Changing a nanobody against the ribosomal silencing factor RsfS

The surface that this nanobody covered on bacterial RsfS was a stretch of beta sheet, with neighbouring loops and a helix, where aromatic and aliphatic side chains lay beside several acidic ones. All structures and outcomes here were computed, so experiments might show something different.

The target sequence was: MNVEEKAKRCAELAGDYKAEQIVLLNVQGLCSYADYFVICSGRSTRQVQGIADHIEQEMKKHGIRPLGVEGLREGHWVLMDYDDVIVHIFYEPIREIYDLEGLWIDAKTEYLSTVQG

The starting nanobody was: EVQLVESGGGLVQPGGSLRLSCAASGFVFRIATLSWVRQAPGKGLEWVATINHDGSETDYVDSVQGRFTISRDNAKKSLYLQMNSLRAEDTAVYYCAREPPFGPSSSGAFDKRGQGTLVTVSS

Here is the predicted structure of the unmutated complex.
């Protein structure tokens, strides 16, 4: 699974658990620790936790485990470090505060709001 | 839970050296931008030094350039500040701090910091 496929897989898994506003940012050449960010939102802290758990369990079936996870207990902003792919799962009000996409304005952006099958 | 615990402060004479340590847990250390900030008695916070995620880029406030060295050990989840040629003006509580894990450049905002370690430089 190449890095783009891994990023898209994480985005699809987020969508399976009803994540909203799913965005892929290609940060190759812009970020020195990762190639892609996957950014999405949940409507509640519990849904954020559920999205993260779903991604982790499904990726484990492919033998892929995160190097680290932070923020899971609170469910406000979960960061999952998949090495060359970083997954950001926000509780919806928290995402608006940080505007992470705006900080990476030079990144090629792909929106996955309509992938249903 | 995010924790940053500073240690290594103490009393030292002018011209002396100290090495500060910061033990980190509860966050993804390997991608974090980390800083030392300090607060002298009766003053606001002053940024001292910053190090990027792999230690390849460092920056210092002019007053400590050439005397202080920031470093990190990602395997031990630890941040360090080697302070040489200490001056009375370096007396402060030193905090290690993390920037929010986003953005291609430092925002100057810190979302986590420790409780600090006191450095006193006095004859």
């Amino acid at each position: 699974m190449n890095v783009e496929e891994k990023a898209k897989r994480c985005a699809e898994l987020a969508g399976d658990y009803k994540a909203e506003q799913i965005v892929l940012l290609n940060v190759q050449g812009l970020c020195s620790y990762a190639d892609y960010f996957v950014i999405c939102s949940g409507r509640s802290t519990r849904q954020v936790q559920g999205i993260a758990d779903h991604i982790e369990q499904e990726m484990k079936k492919h033998g892929i485990r995160p190097l680290g996870v932070e923020g899971l207990r609170e469910g406000h902003w979960v960061l999952m470090d998949y090495d060359d792919v970083i997954v950001h799962i926000f509780y919806e009000p928290i995402r608006e505060i940080y505007d992470l996409e705006g900080l990476w304005i030079d990144a090629k952006t792909e929106y996955l709001s309509t992938v249903q099958g | 839970e995010v924790q940053l615990v500073e240690s290594g402060g103490g009393l030292v004479q002018p011209g002396g050296s100290l090495r500060l340590s910061c033990a980190a847990s509860g966050f993804v250390f390997r991608i974090a931008t980390l800083s030392w900030v300090r607060q002298a008695p009766g003053k606001g916070l002053e940024w001292v030094a910053t190090i990027n995620h792999d230690g390849s880029e460092t920056d210092y406030v002019d007053s400590v350039q050439g005397r202080f060295t920031i470093s990190r050990d990602n395997a031990k989840k630890s941040l360090y500040l080697q302070m040489n040629s200490l001056r009375a003006e370096d007396t402060a509580v030193y905090y290690c701090a993390r920037e929010p894990p986003f953005g291609p450049s430092s925002s100057g905002a810190f979302d986590k910091r420790g409780q600090g370690t006191l450095v006193t430089v006095s004859s």

Residues were numbered sequentially along each chain, without an antibody scheme. At the start, the binder's CDR1 loop lay across the strands carrying target Glu70, Leu79 and Asp81. CDR2 met target Ser32 and Tyr33, while CDR3 reached from target Glu70 past Trp77 to Trp104. Each trial changed the working design, meaning the best binder so far.

1. The first change was Phe27→Leu, at a CDR1 residue that rested against target Glu70. The predicted interaction gained strength over the starting design, and the change was kept. Leucine still met Glu70, while binder Glu1 gained a salt bridge to target Arg73, binder Val2 reached Glu70, and binder Pro101 formed a backbone hydrogen bond to target Tyr33. The smaller side chain may have let its neighbours settle closer.

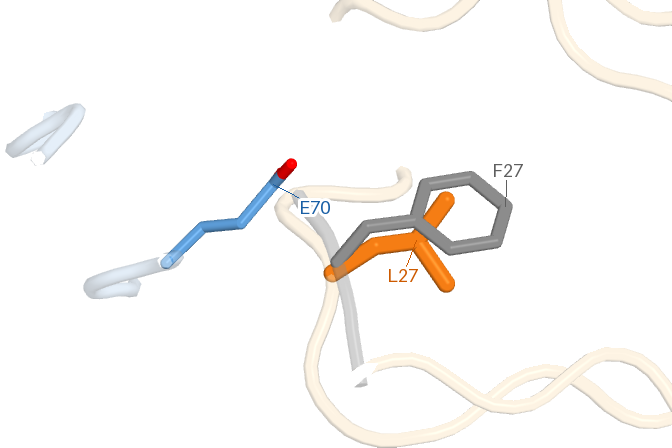
Phe27→Leu beside target Glu70, with the old side chain in gray, the new one in orange and the target in blue. In every panel, a dashed line is a polar contact in that particular model; the description keeps to bonds found in a majority of the models.

2. Ile31→Val shortened a CDR1 side chain that touched target Tyr33, Leu79 and Ile86. The model said this weakened the interface, so isoleucine stayed. Valine reached only Tyr33, which suggested that isoleucine's extra carbon helped span this hydrophobic patch.

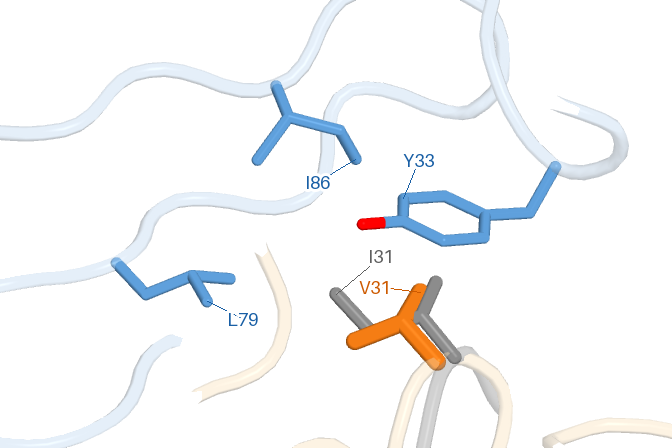
Ile31→Val with target Tyr33, Leu79 and Ile86.

3. Leu27→Phe came together with Pro100→Ser in CDR3. The leucine lay against target Glu70, and the proline had no consistent partner. In silico, the pair lowered affinity sharply and was dropped. The variant could not be placed reliably on the target, leaving no contacts to interpret. Serine might have loosened the loop, but its effect was never tested alone.

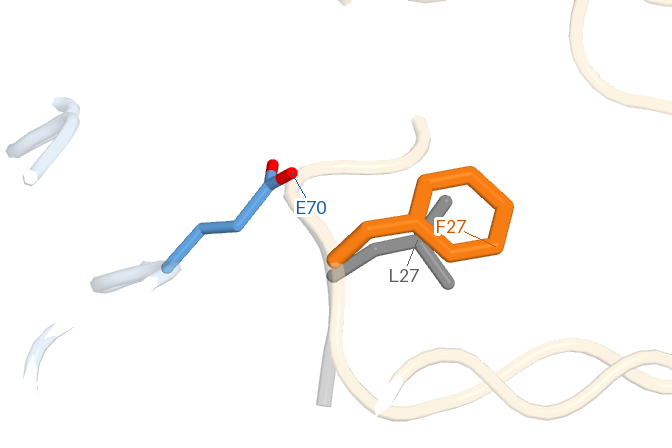
Leu27→Phe beside target Glu70.

4. Gly103→Leu and Ala109→Leu both fell in CDR3, where the glycine grazed the target's own Leu103 and the alanine made no lasting contact. The modelled interaction gained strength, and both changes entered the working design. Binder Leu103 now packed against target Leu103, binder Glu1 added contact with target Arg73, and binder Leu109 found no steady partner. Added hydrophobic contact was a plausible reason, though neither change could be credited separately.

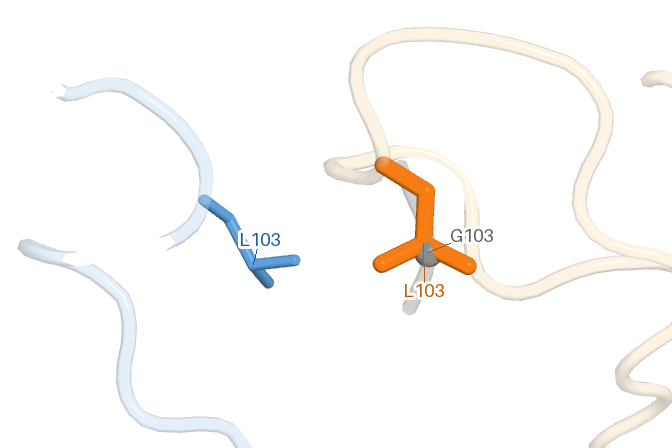
Binder Gly103→Leu beside the target's Leu103.

5. Arg98→Asn and Pro104→Ile also changed CDR3. The arginine formed a salt bridge with target Glu70, and the proline sat against target Leu103 and Trp104. The model said the pair greatly weakened the interface, and neither was kept. Asparagine only brushed Glu70, isoleucine had no stable contact, and binder Pro101 lost its hydrogen bond to target Tyr33. The lost charge, the lost packing or both could have been responsible.

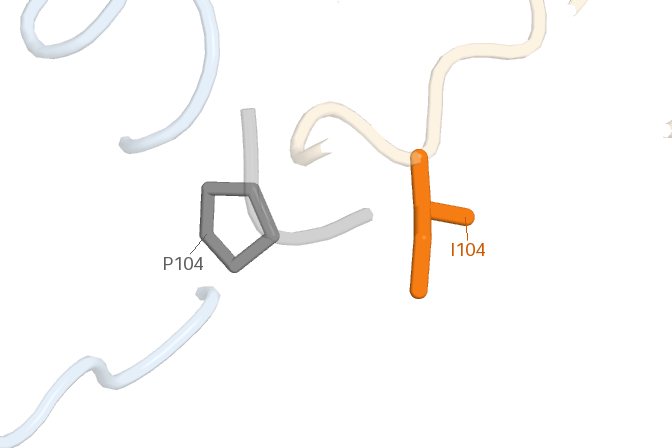
Pro104→Ile, with the old binder laid onto the new pose and no target residue near enough to draw.

6. Pro101→Leu replaced a CDR3 residue whose ring lay on target Trp77 and Leu79 and whose backbone bonded to target Tyr33. Computed affinity fell steeply, so proline remained. Leucine preserved the hydrogen bond and the Leu79 contact but lost Trp77, while binder Glu1 left target Arg73 and binder Ile31 left target Ile86. Proline's compact ring probably both fitted against the tryptophan and shaped the loop.

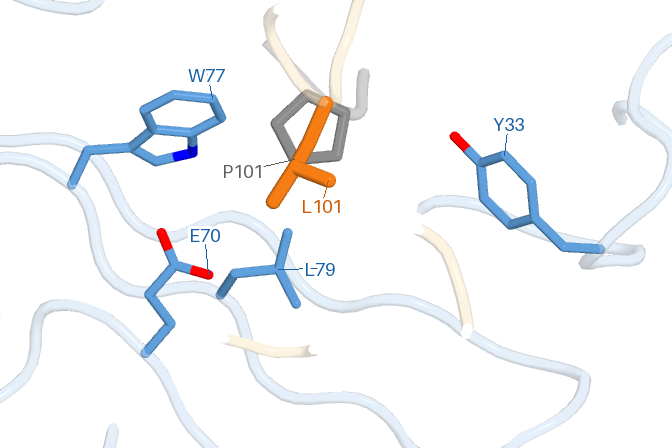
Pro101→Leu among target Tyr33, Glu70, Trp77 and Leu79.

7. Arg30→Tyr changed a CDR1 residue that touched target Leu67, made a salt bridge with Asp81 and hydrogen-bonded to the backbone of Asp83. The predicted interaction lost much of its strength, and the change was set aside. Tyrosine touched and hydrogen-bonded to Asp81 but reached neither of the other partners. A neutral ring seemed a poor substitute for a long, positive side chain at this acidic spot.

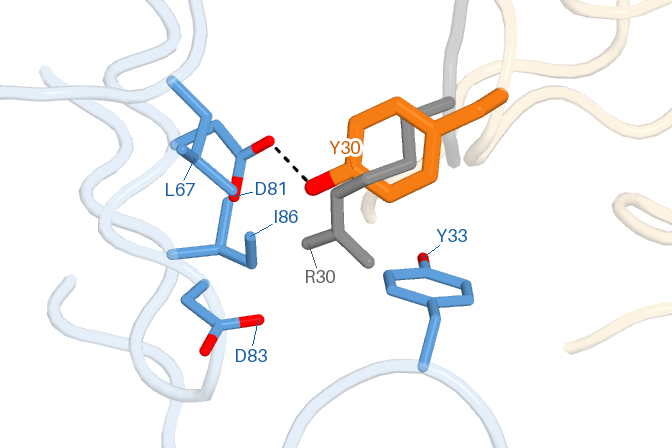
Arg30→Tyr with target Tyr33, Leu67, Asp81, Asp83 and Ile86.

8. Arg98→Lys exchanged the CDR3 residue paired with target Glu70 for another positive one. According to the model, this weakened the interface greatly, so arginine stayed. Lysine retained the salt bridge, while binder His53 lost its packing against target Ser32 and binder Phe102 gained target Phe37. These contacts did not readily explain so large a loss, although arginine's broader hydrogen-bonding group may have mattered.

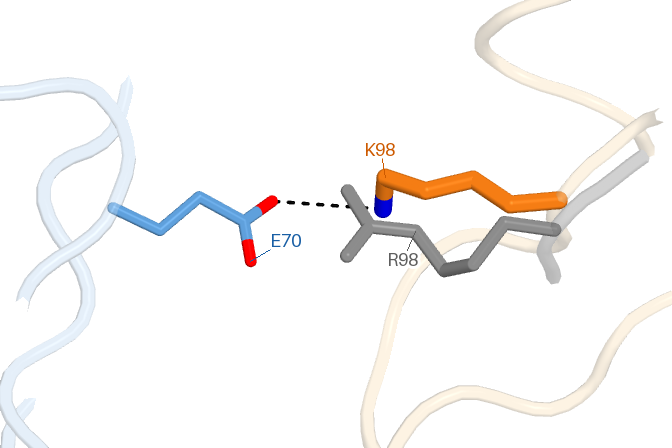
Arg98→Lys beside target Glu70.

9. Val28→Tyr altered a CDR1 residue lying against target Gly68, Val69, Leu79 and Asp81, with a backbone hydrogen bond to Glu70. In silico, affinity dropped, and valine was retained. Tyrosine kept the backbone bond, reached Leu67 and hydrogen-bonded to Asp81, but gave up Val69 and Leu79. Binder Glu1 also parted from target Arg73. The ring was probably too bulky to sit where valine had.

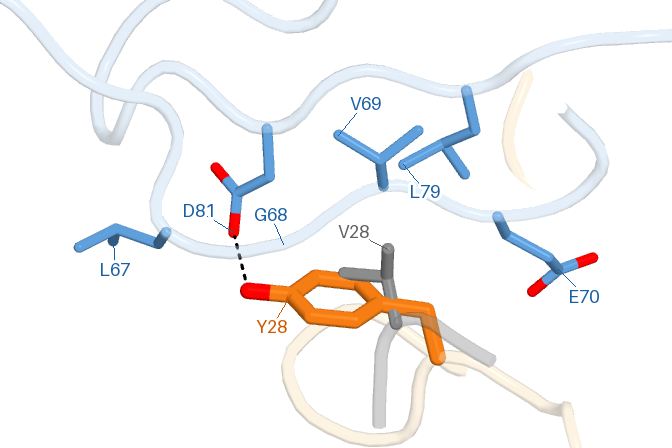
Val28→Tyr with target Leu67, Gly68, Val69, Glu70, Leu79 and Asp81.

10. Phe102→Ile changed the CDR3 residue set among target Trp77, His88, Phe90, Tyr98, Leu100 and Leu103, its backbone bonded to Trp104. The computed interaction gained strength, and Ile102 joined the working design. It traded Phe90 and Leu103 for target Phe37 and Ile39 and kept the rest, while binder Pro100 and Leu103 both gained target Tyr98. The branched side chain perhaps fitted this hydrophobic pocket in a way that drew the loop closer.

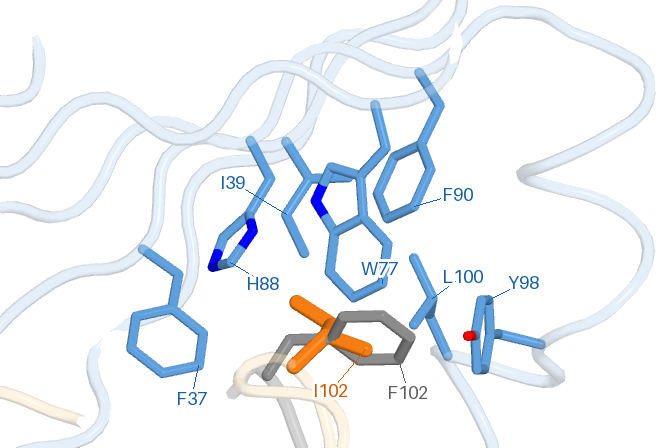
Phe102→Ile among target Phe37, Ile39, Trp77, His88, Phe90, Tyr98 and Leu100.

11. His53→Phe replaced the CDR2 residue that touched target Ser32 and Tyr33 and hydrogen-bonded to the serine. The model said the interface was about as strong as before, and the working design kept histidine. Phenylalanine touched both partners without the hydrogen bond, suggesting that a ring's packing was enough here.

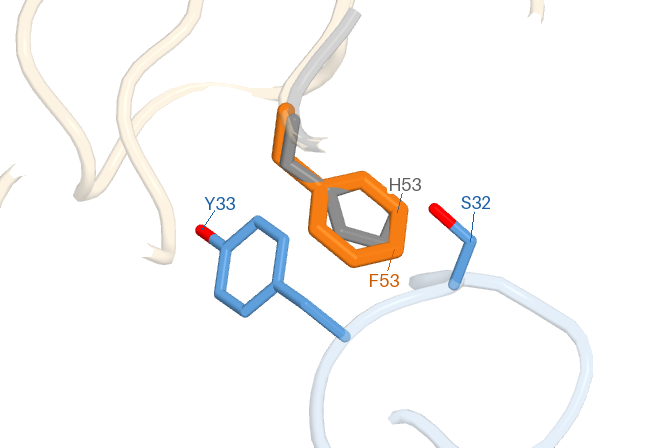
His53→Phe beside target Ser32 and Tyr33.

12. Ile31→Val was combined with Arg98→Glu. The isoleucine contacted target Tyr33, Leu79 and Ile86, and the arginine paired with target Glu70. Predicted affinity fell by a wide margin, and both changes were discarded. Valine lost Ile86, and glutamate placed a negative charge near Glu70. Repulsion likely added to the cost that valine had shown in trial 2, though their shares could not be separated.

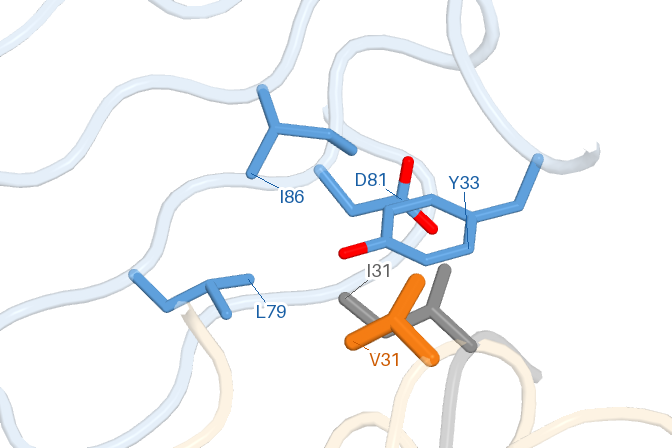
Ile31→Val with target Tyr33, Leu79, Asp81 and Ile86.

13. Pro101→Phe put an aromatic ring where proline met target Trp77 and Leu79 and bonded through its backbone to Tyr33. The modelled interaction was far weaker than that of the working design, which stood unchanged. Phenylalanine held only Leu79. Like leucine earlier, it lost Trp77, supporting the idea that this site suited proline's shape more than hydrophobic bulk.

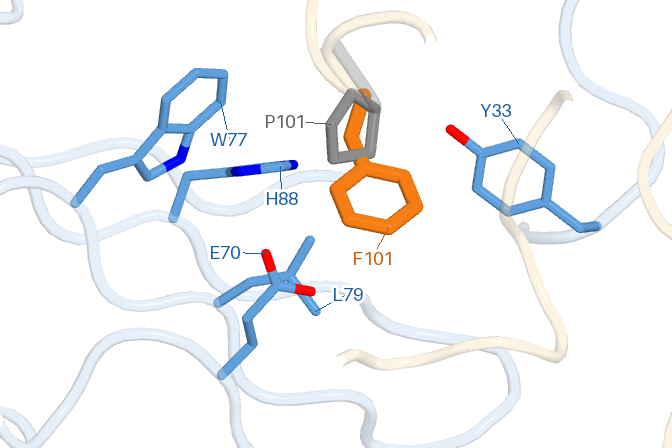
Pro101→Phe among target Tyr33, Glu70, Trp77, Leu79 and His88.

14. Pro100→Ile changed a CDR3 residue that by now rested on target Trp77 and Tyr98. The model said this left the interface's strength about the same, so it was not adopted. Isoleucine kept both partners; binder Ile102 gained target Phe90, while binder Ile102 and Leu103 lost Tyr98. Another nonpolar side chain could apparently do this proline's job.

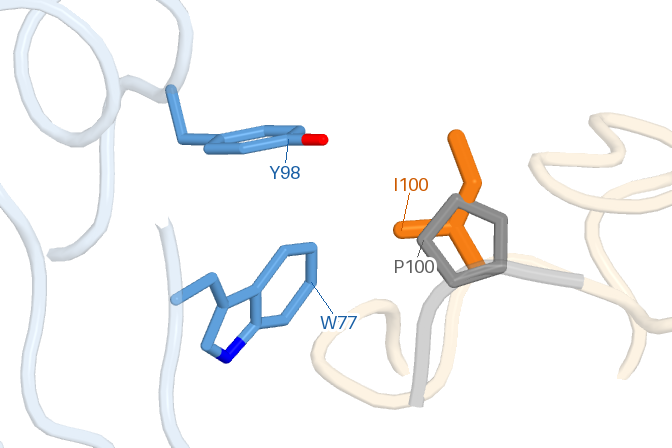
Pro100→Ile beside target Trp77 and Tyr98.

15. His53→Phe and Pro100→Ile were then made together, the histidine facing target Ser32 and Tyr33 and the proline facing target Trp77 and Tyr98. In silico, affinity was essentially unaltered, and the working design stayed as it was. The contacts repeated those of the two single changes, so the sites appeared to act independently.

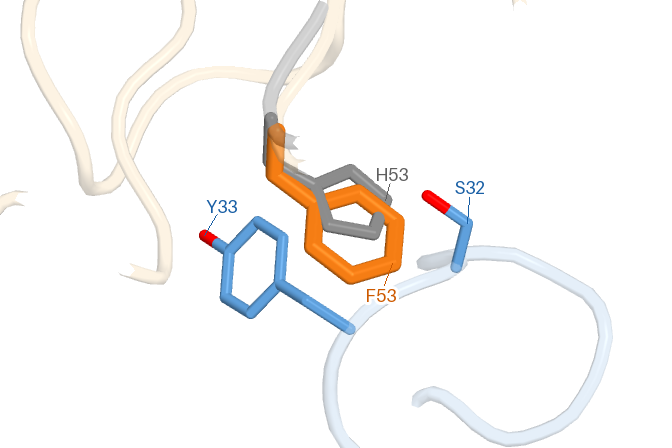
His53→Phe with target Ser32 and Tyr33.

16. Leu27→Lys placed a positive charge in CDR1, where leucine now only skimmed target Glu70. The predicted interaction lost a great deal of strength, and leucine remained. Lysine lay against target Gly68 and made no salt bridge, while binder Val28 lost target Gly68, Val69 and its backbone bond to Glu70. The change seemed to have pulled its neighbour away from the strand.

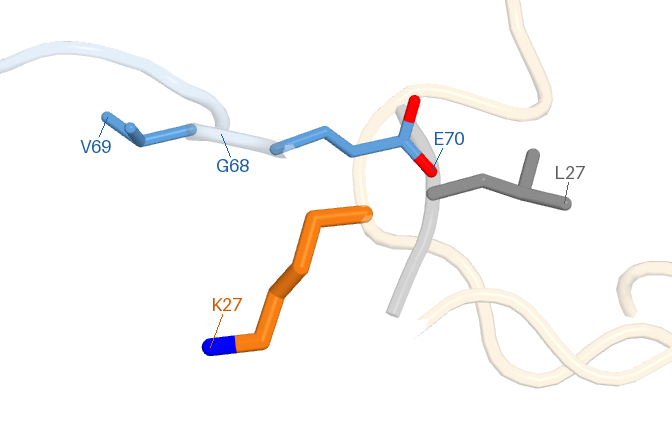
Leu27→Lys with target Gly68, Val69 and Glu70.

The best design overall came from trial 10 and carried Phe27→Leu, Phe102→Ile, Gly103→Leu and Ala109→Leu. It was predicted to bind far better than the starting nanobody, with moderate confidence in the modelled interface.

Its sequence was: EVQLVESGGGLVQPGGSLRLSCAASGLVFRIATLSWVRQAPGKGLEWVATINHDGSETDYVDSVQGRFTISRDNAKKSLYLQMNSLRAEDTAVYYCAREPPILPSSSGLFDKRGQGTLVTVSS

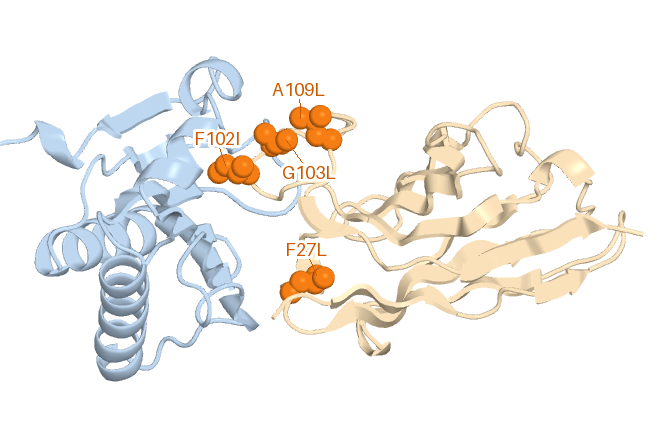
The whole final complex, with the target in pale blue, the binder in pale orange and the side chains that differ from the start as orange spheres.

So what did this target want from a binder? The predictions favored nonpolar side chains of closely fitting size: Val28 along the strand at target Gly68 to Glu70, Ile31 across target Tyr33, Leu79 and Ile86, Pro101 against target Trp77, and Ile102 in the pocket reaching target Phe37 and Ile39. They favored arginines at binder positions 30 and 98, facing target Asp81 and Glu70 respectively, and leucine at position 27. Binder Leu103, Pro104 and Leu109 had support only from paired changes, while position 53 accepted histidine or phenylalanine and position 100 proline or isoleucine. The changes to avoid in the binder, by these predictions, were lysine at 27, a bulky ring at 28, a shorter side chain at 31, larger ones at 101, and the loss of either arginine, even to lysine at 98.